Tuning a minibinder against a phosphoglycerate mutase family protein

A lone tryptophan sits on a loop of our target, a phosphoglycerate mutase family protein from an uncultured Flavobacterium species. The site around it also holds a pair of histidines, a phenylalanine and many arginines and lysines.

The target sequence: MIITLIRHAKSTWKEGVKDHDRSLSSRGVKDANLVFADVSSFLTPSSIILSSTSNRTTQTAKIFSELNRVQFDSIRFKKELYTFNTIELEKVIKKNNVENLIIFGHNNAITDFVNKYGDYYIANVPTCGVVIIQFEELDTFSTKKGVIIKTIFPRDLK

The starting design, a 91-residue minibinder: DPEENLPDEYLDSPEYVELDNAQDKESHKLGYLAAKAEYFGKKKLAKKLKKKAKKLVKKYGVNAADNEESFLAGYSSYQQEAKEAKAAKKQ

Computed backbone of the complex, before any changes:
Amino acid sequence: MIITLIRHAKSTWKEGVKDHDRSLSSRGVKDANLVFADVSSFLTPSSIILSSTSNRTTQTAKIFSELNRVQFDSIRFKKELYTFNTIELEKVIKKNNVENLIIFGHNNAITDFVNKYGDYYIANVPTCGVVIIQFEELDTFSTKKGVIIKTIFPRDLK
Amino acid sequence: DPEENLPDEYLDSPEYVELDNAQDKESHKLGYLAAKAEYFGKKKLAKKLKKKAKKLVKKYGVNAADNEESFLAGYSSYQQEAKEAKAAKKQ
Repeated sequence: MIITLIRHAKSTWKEGVKDHDRSLSSRGVKDANLVFADVSSFLTPSSIILSSTSNRTTQTAKIFSELNRVQFDSIRFKKELYTFNTIELEKVIKKNNVENLIIFGHNNAITDFVNKYGDYYIANVPTCGVVIIQFEELDTFSTKKGVIIKTIFPRDLK
Repeated sequence: DPEENLPDEYLDSPEYVELDNAQDKESHKLGYLAAKAEYFGKKKLAKKLKKKAKKLVKKYGVNAADNEESFLAGYSSYQQEAKEAKAAKKQ
């Protein structure tokens, strides 16, 4: 089983806008275009793609879909992925036990998941950070930690 | 947005990244403490801690949006800890 975790790109703040509805910053858009141009070599055609319902994850997923020729309407938006806690993220992953899973989500749910189930420590998954974890079995979390086979962070590409 | 007029070279510098990380850590801690204050019925303290978190943007000069995500992450972390503690007492 391969799980690809993607933290939304850098967002902006605007007075009167709720957290759920905040948009990407211009830097966030630039980072997403840079990162998702490099990620295409690690994608599989059969991937199931889930996203938080927040505006910043939706906009990140839209850039991803455009650059990787993925139908945006094939992305499944889940309110349960609008979470900052890895326990809620784990519940969604367990309900979607497929060979290839891509998730657009939030910190610290993503960073905490990577440190709990990955084979090495990552201090922080940055905005627009991609972490790809491979598990030997389809039953994620059943017997041992997964292998972090790739990380793609905006800063490493600049 | 304080980052909008700053050059990308500065925003990617080790100095700026260190400031951004320091703000994230402090905001997460304030979120955790705000949820704890609410759990123990200290609404005035919780409001003060939330206000302090919003002031971190001025202290560190970094984007308020990422500061709010870190605050909410700390907040939900305490809520989960409290939920687990209640479950353990019922065993």

Every structure and every statement about binding here comes from computation, with no experiment behind it. Each round makes a few swaps in the template, the best design so far, and they carry forward only if the variant becomes the new template.

1. The binder takes Asp12→Thr and Pro14→Ala. Asp12, in helix 1, forms salt bridges with target Arg27 and Lys158, while Pro14, in helix 2, has no steady contact. The pair is predicted to weaken binding, and the variant has no reliable pose. The lost negative charge is a plausible cause, though the proline swap may contribute.

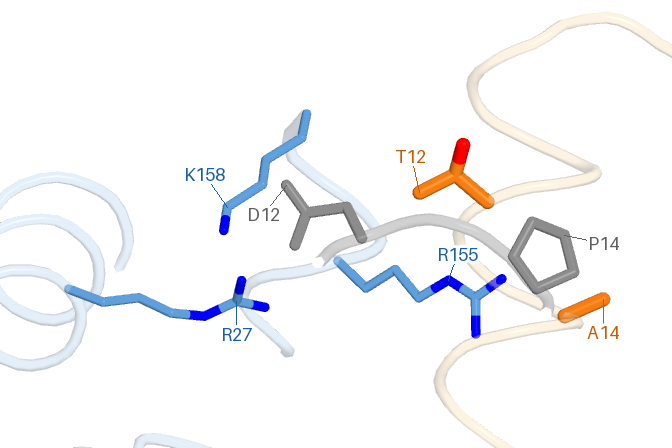
Asp12→Thr and Pro14→Ala overlaid on the template's pose, with old side chains gray, new ones orange, and target Arg27, Arg155 and Lys158 blue. Only one of the repeated predictions is pictured each time, with dashes for its possible hydrogen bonds; the text goes by what most predictions agree on, which may be fewer bonds.

2. Next come Val17→Leu and Glu69→Ala. Val17, in helix 2, rests against target Arg155. Glu69, in helix 4, forms salt bridges with target Arg7 and Arg56 and hydrogen bonds with His8 and His106. These swaps are predicted to weaken binding. No convincing pose emerges, probably because alanine can replace none of the glutamate's polar interactions.

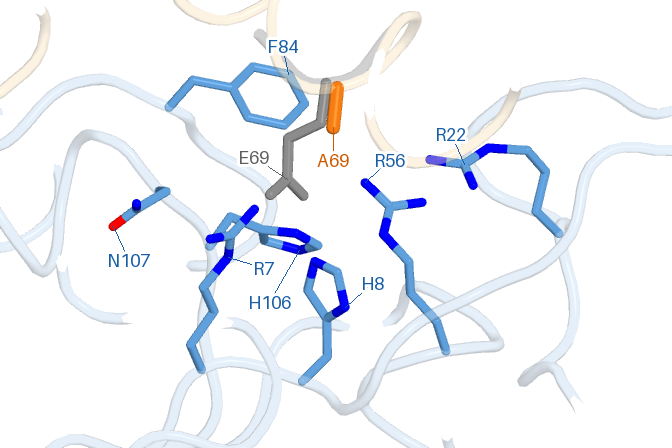
Glu69→Ala overlaid on the template's pose, among target Arg7, His8, Arg56 and His106.

3. This round combines Asp24→Ile, Ser27→His and Glu68→Tyr. The first two positions, in helix 2, lack steady contacts, while Glu68, in helix 4, lies near target Asp19. The trio is predicted to strengthen binding greatly and becomes the template. Tyr68 lies against target Trp13 and Asp19, Ile24 grazes target Asn124, and His27 finds no lasting partner. Trading charge repulsion for aromatic packing is the likeliest explanation, although no swap is tested alone.

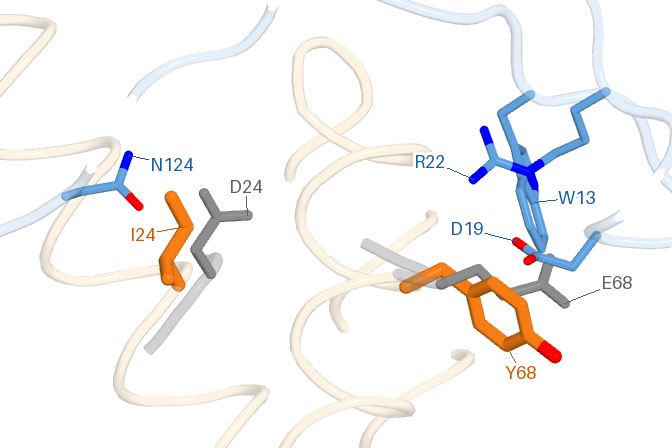
Glu68→Tyr and Asp24→Ile with target Trp13, Asp19, Arg22 and Asn124.

4. The swaps are Asn21→Asp, Glu69→Ala and Leu72→Gln. Asn21, in helix 2, brushes target Ala123 and Asn124. Glu69 holds its two target arginines, and Leu72, a turn further along, leans on target Asp19 and Phe84. Binding is predicted to weaken sharply, and the binder cannot be placed with confidence. Removing salt bridges and a neighboring hydrophobic contact may leave helix 4 with too little grip.

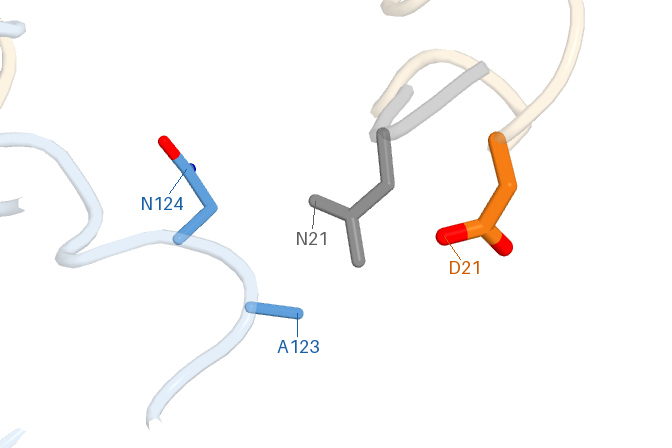
Asn21→Asp overlaid on the template's pose, beside target Ala123 and Asn124.

5. Three binder acids change at once: Asp8→Asn, Asp66→Met and Glu69→Arg. Asp8, in helix 1, pairs with target Arg27 and Lys30. In helix 4, Asp66 pairs with target Arg7 and Lys10, and Glu69 with target Arg7 and Arg56. The set is predicted to weaken binding severely. There is no trustworthy pose to inspect, but removing three negative charges and adding a positive one probably suits this basic surface poorly.

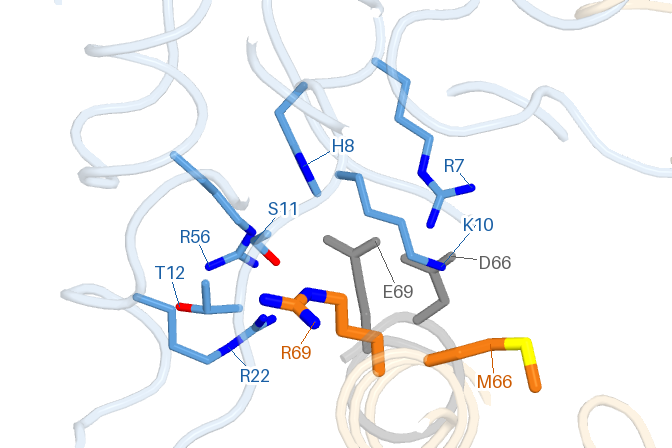
Glu69→Arg and Asp66→Met overlaid on the template's pose, near target Arg7, Lys10 and Arg56.

6. Helix 4 receives Ala64→Asn and Ser76→Arg. Ala64 sits against target Trp13, and Ser76 only just reaches target Asn85. Together they are predicted to weaken binding by a wide margin. Asn64 has no steady contact, and Arg76 merely skims target Phe84. A polar amide may fit the tryptophan less well than a methyl group, and the arginine appears to offer little in return.

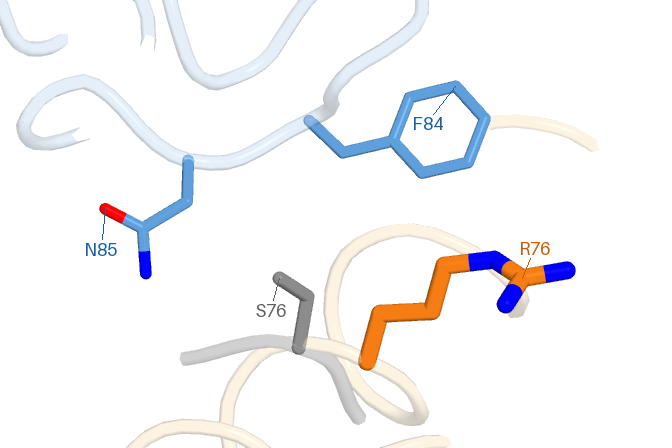
Ser76→Arg beside target Phe84 and Asn85.

7. The same helix takes Glu69→Gln, Gln80→Asn and Glu84→Ala. Glu69 bridges the target arginines, Gln80 rests on target Asn85 and Ile87, and the binder's Glu84 lightly touches that isoleucine. The combination is predicted to weaken binding greatly. Gln69 hydrogen-bonds to target His8 and the Asn107 backbone but forms no salt bridges. Asn80 bonds to target Asn85 while losing Ile87, and Ala84 has no steady partner. Since glutamine keeps glutamate's shape, the result hints that charge matters at position 69, with the other swaps possibly sharing the blame.

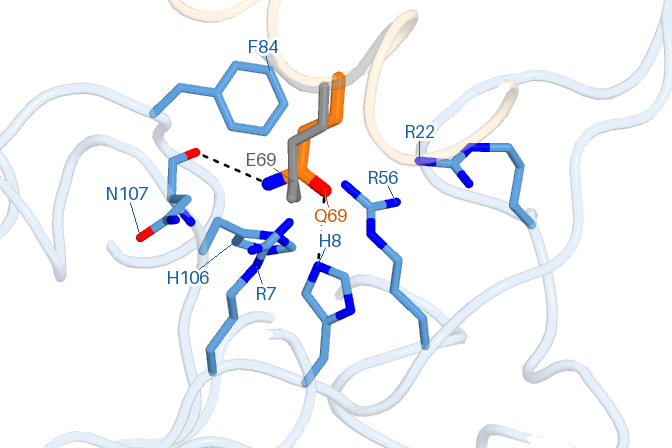
Glu69→Gln among target Arg7, His8, Arg56, Phe84 and Asn107.

8. Now the swaps are Glu4→Asp, in the binder's opening loop, and Ser77→Ala, in helix 4. Glu4 hydrogen-bonds to target Ser26, and Ser77 grazes target Asn85. The pair is predicted to strengthen binding and joins the template. Both new residues keep those contacts, while binder Asp1 gains contact with target Ser25 and the Ser26 backbone. The shorter acid may let the loop settle differently, though contacts are also lost, including binder Glu3's salt bridge to target Lys10.

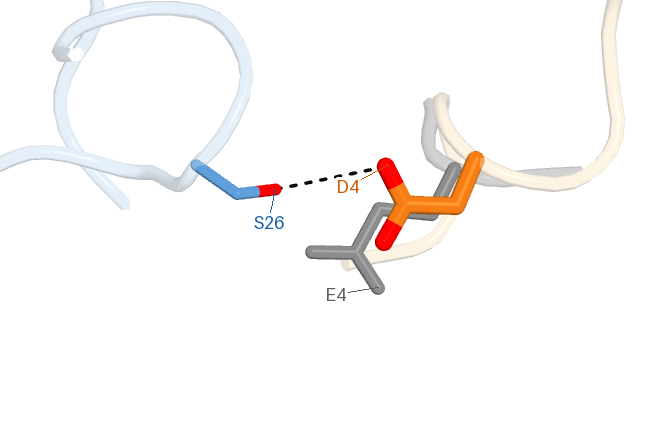
Glu4→Asp beside target Ser26.

9. Ala64→Val and Tyr68→Phe alter two binder residues that touch target Trp13. Binding is predicted to weaken substantially. Phe68 stays against the tryptophan, but Val64 loses it, and the binder's opening loop gives up contacts with target Ser25 and Ser26. Branched valine may be too bulky here, and the missing tyrosine hydroxyl could also matter.

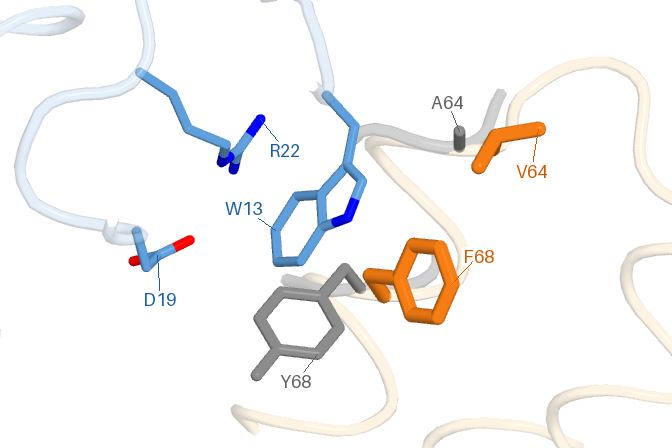
Tyr68→Phe and Ala64→Val with target Trp13, Asp19 and Arg22.

10. This variant carries Asp1→Ser, Ala64→Ser and Leu72→Met. Asp1 touches target Thr12, Ser25 and Ser26, Ala64 meets target Trp13, and Leu72 spans target Asp19 and Phe84. The three are predicted to weaken binding. Ser1 has only a backbone hydrogen bond to Thr12, Ser64 hardly reaches the tryptophan, and Met72 keeps just Phe84. These losses seem to outweigh new contacts made by binder Asp4 and Tyr68.

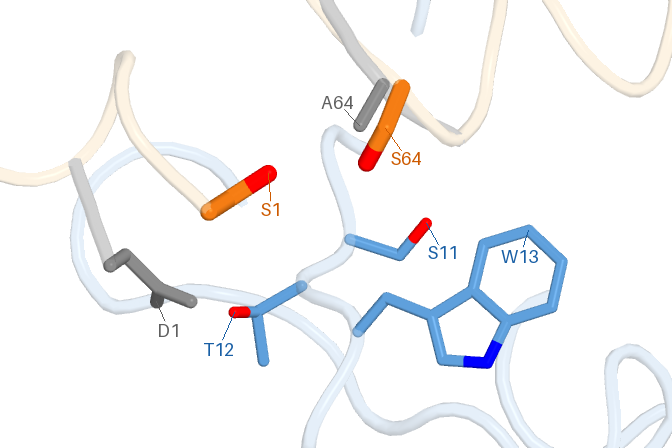
Asp1→Ser and Ala64→Ser near target Ser11, Thr12 and Trp13, with the old binder overlaid on the new pose.

11. Val57→Leu comes with Ser76→Ala. Val57, in helix 3, lies against target Trp13, and in this template Ser76 hydrogen-bonds to target Asn85. The result is a predicted weakening of binding. Leu57 still meets the tryptophan, whereas Ala76 only brushes target Phe84 and Asn85. The missing hydrogen bond may be responsible, despite a new salt bridge from binder Lys54 to target Glu15.

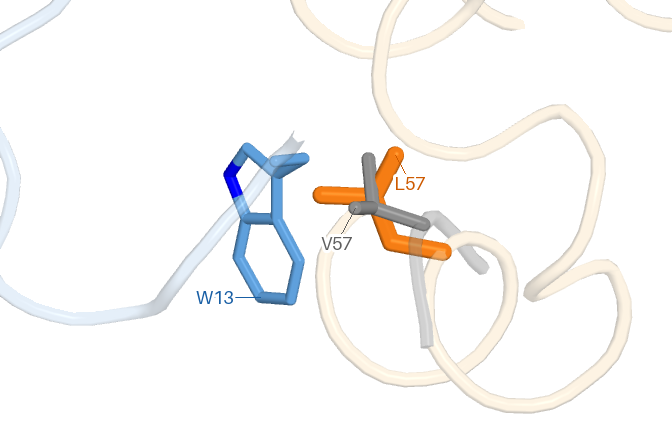
Val57→Leu beside target Trp13.

12. The binder gets Leu11→Asp and Asn63→Gln. Leu11, in helix 1, lies against target Arg27, and Asn63, in the loop before helix 4, hydrogen-bonds to target Lys10. The swaps are predicted to weaken binding heavily, leaving no dependable pose. An arginine offers a hydrocarbon stem as well as a charge, so leucine may supply packing that aspartate cannot. The longer amide at 63 might also miss its partner.

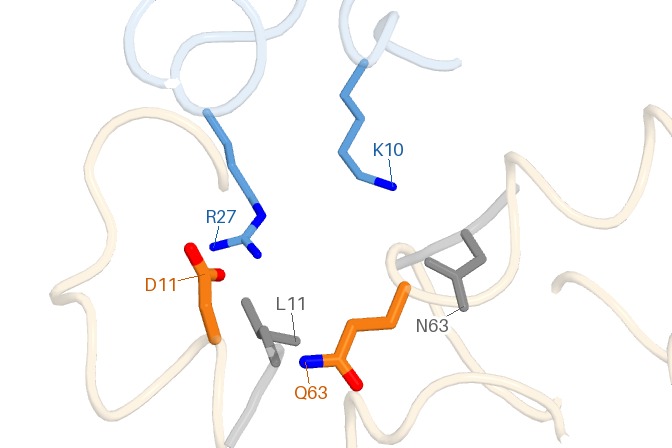
Leu11→Asp and Asn63→Gln overlaid on the template's pose, with target Lys10 and Arg27.

13. Asn63→Gln and Tyr68→Phe return, alongside Gln80→Glu. The old residues touch target Lys10, Trp13 and Ile87, respectively. This set is predicted to weaken binding greatly. Gln63 has no steady contact, Phe68 lies against target Trp13 and Asp19, and Glu80 rests on target Asn85, close to Glu88. A lost hydrogen bond and repulsion between the two acids are both plausible causes.

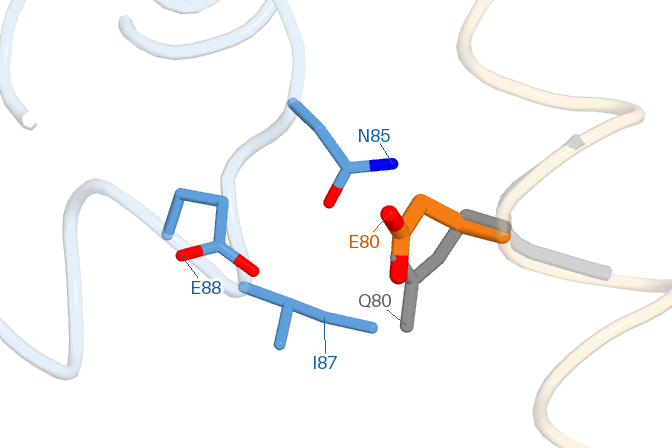
Gln80→Glu near target Asn85, Ile87 and Glu88.

14. Along helix 4 come Tyr68→Thr, Leu72→Trp and Gln80→Met. Tyr68 touches target Trp13, Leu72 target Asp19 and Phe84, and Gln80 target Ile87. Binding is predicted to weaken steeply. Thr68 hydrogen-bonds to the target tryptophan, Trp72 keeps only Phe84, and Met80 spreads over target Asn85, Ile87 and Glu88. These contacts do not readily explain so large a drop, though the binder's opening loop also loses part of its hold.

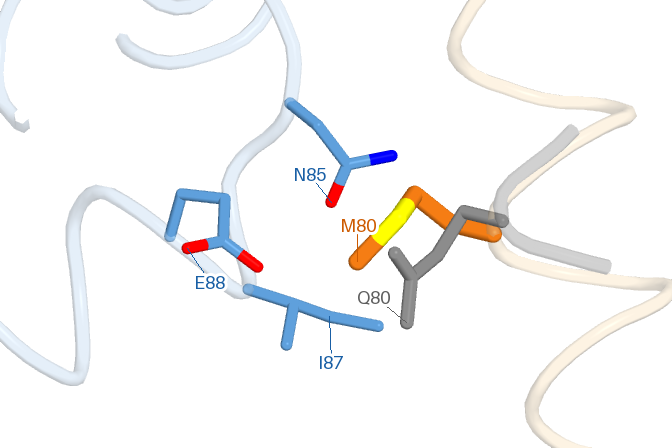
Gln80→Met near target Asn85, Ile87 and Glu88.

15. Asp20→Glu and Ala34→Val change two helix 2 positions that have no steady target contact. They are predicted to strengthen binding, and both enter the template. Neither new residue engages the target. Elsewhere, binder Tyr68 and Glu69 gain packing against target Asp19 and His8, respectively, while binder Ala73 leaves target Phe84. The effect may be indirect, and the contacts do not settle why.

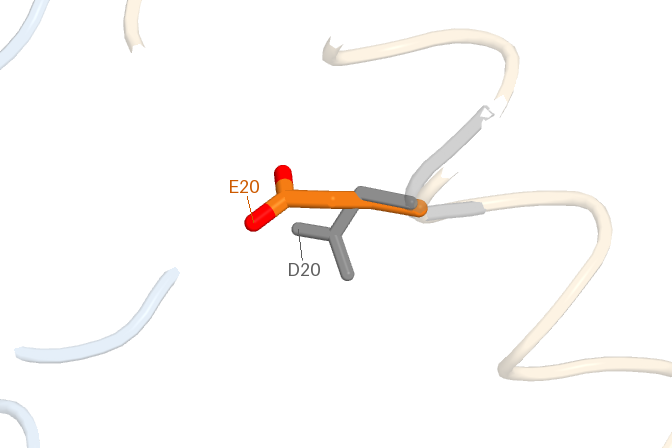
Asp20→Glu, with no target residue close enough to draw.

The best design overall is the round 15 template. It carries Glu4→Asp, Asp20→Glu, Asp24→Ile, Ser27→His, Ala34→Val, Glu68→Tyr and Ser77→Ala. Its interface is confidently modelled, and it is predicted to bind far more strongly than the starting design.

The final sequence: DPEDNLPDEYLDSPEYVELENAQIKEHHKLGYLVAKAEYFGKKKLAKKLKKKAKKLVKKYGVNAADNYESFLAGYSAYQQEAKEAKAAKKQ

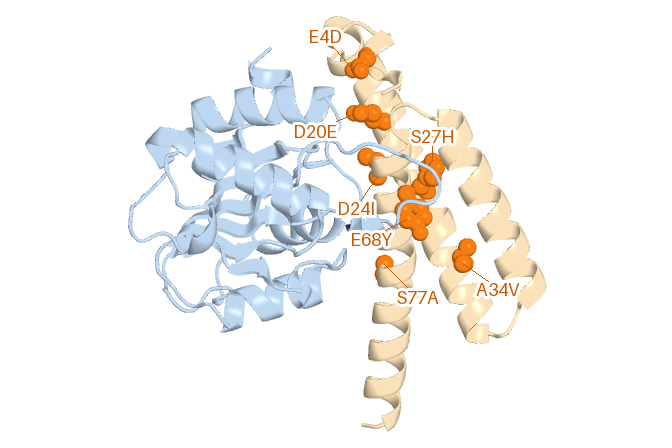
The final complex, with the target pale blue, the binder pale orange and side chains that differ from the start as orange spheres.

What does this target want from a binder? Because swaps always come in groups, each positional lesson is an inference. Above all, the predictions favor acids facing the target's basic residues: Glu69 at Arg7 and Arg56, Asp66 at Arg7 and Lys10, and Asp8 and Asp12 at Arg27, with Asp12 also reaching Lys158. Every variant that removes one of those charges fares worse.

Around target Trp13, they favor a small alanine at binder position 64, tyrosine at 68 and, more tentatively, valine at 57. Leucines suit position 72, against target Asp19 and Phe84, and position 11, against target Arg27. Neutral polar side chains complete the interface: Asn63 for target Lys10, and Ser76 and Gln80 by target Asn85. The opening loop does best with aspartates at 1 and 4, near target Ser26.

The predictions argue against enlarging binder position 64 or making it polar, lengthening 63, and replacing either leucine with a polar residue. They also discourage acids at 68 and 80, where this otherwise basic site presents acids of its own, Asp19 and Glu88.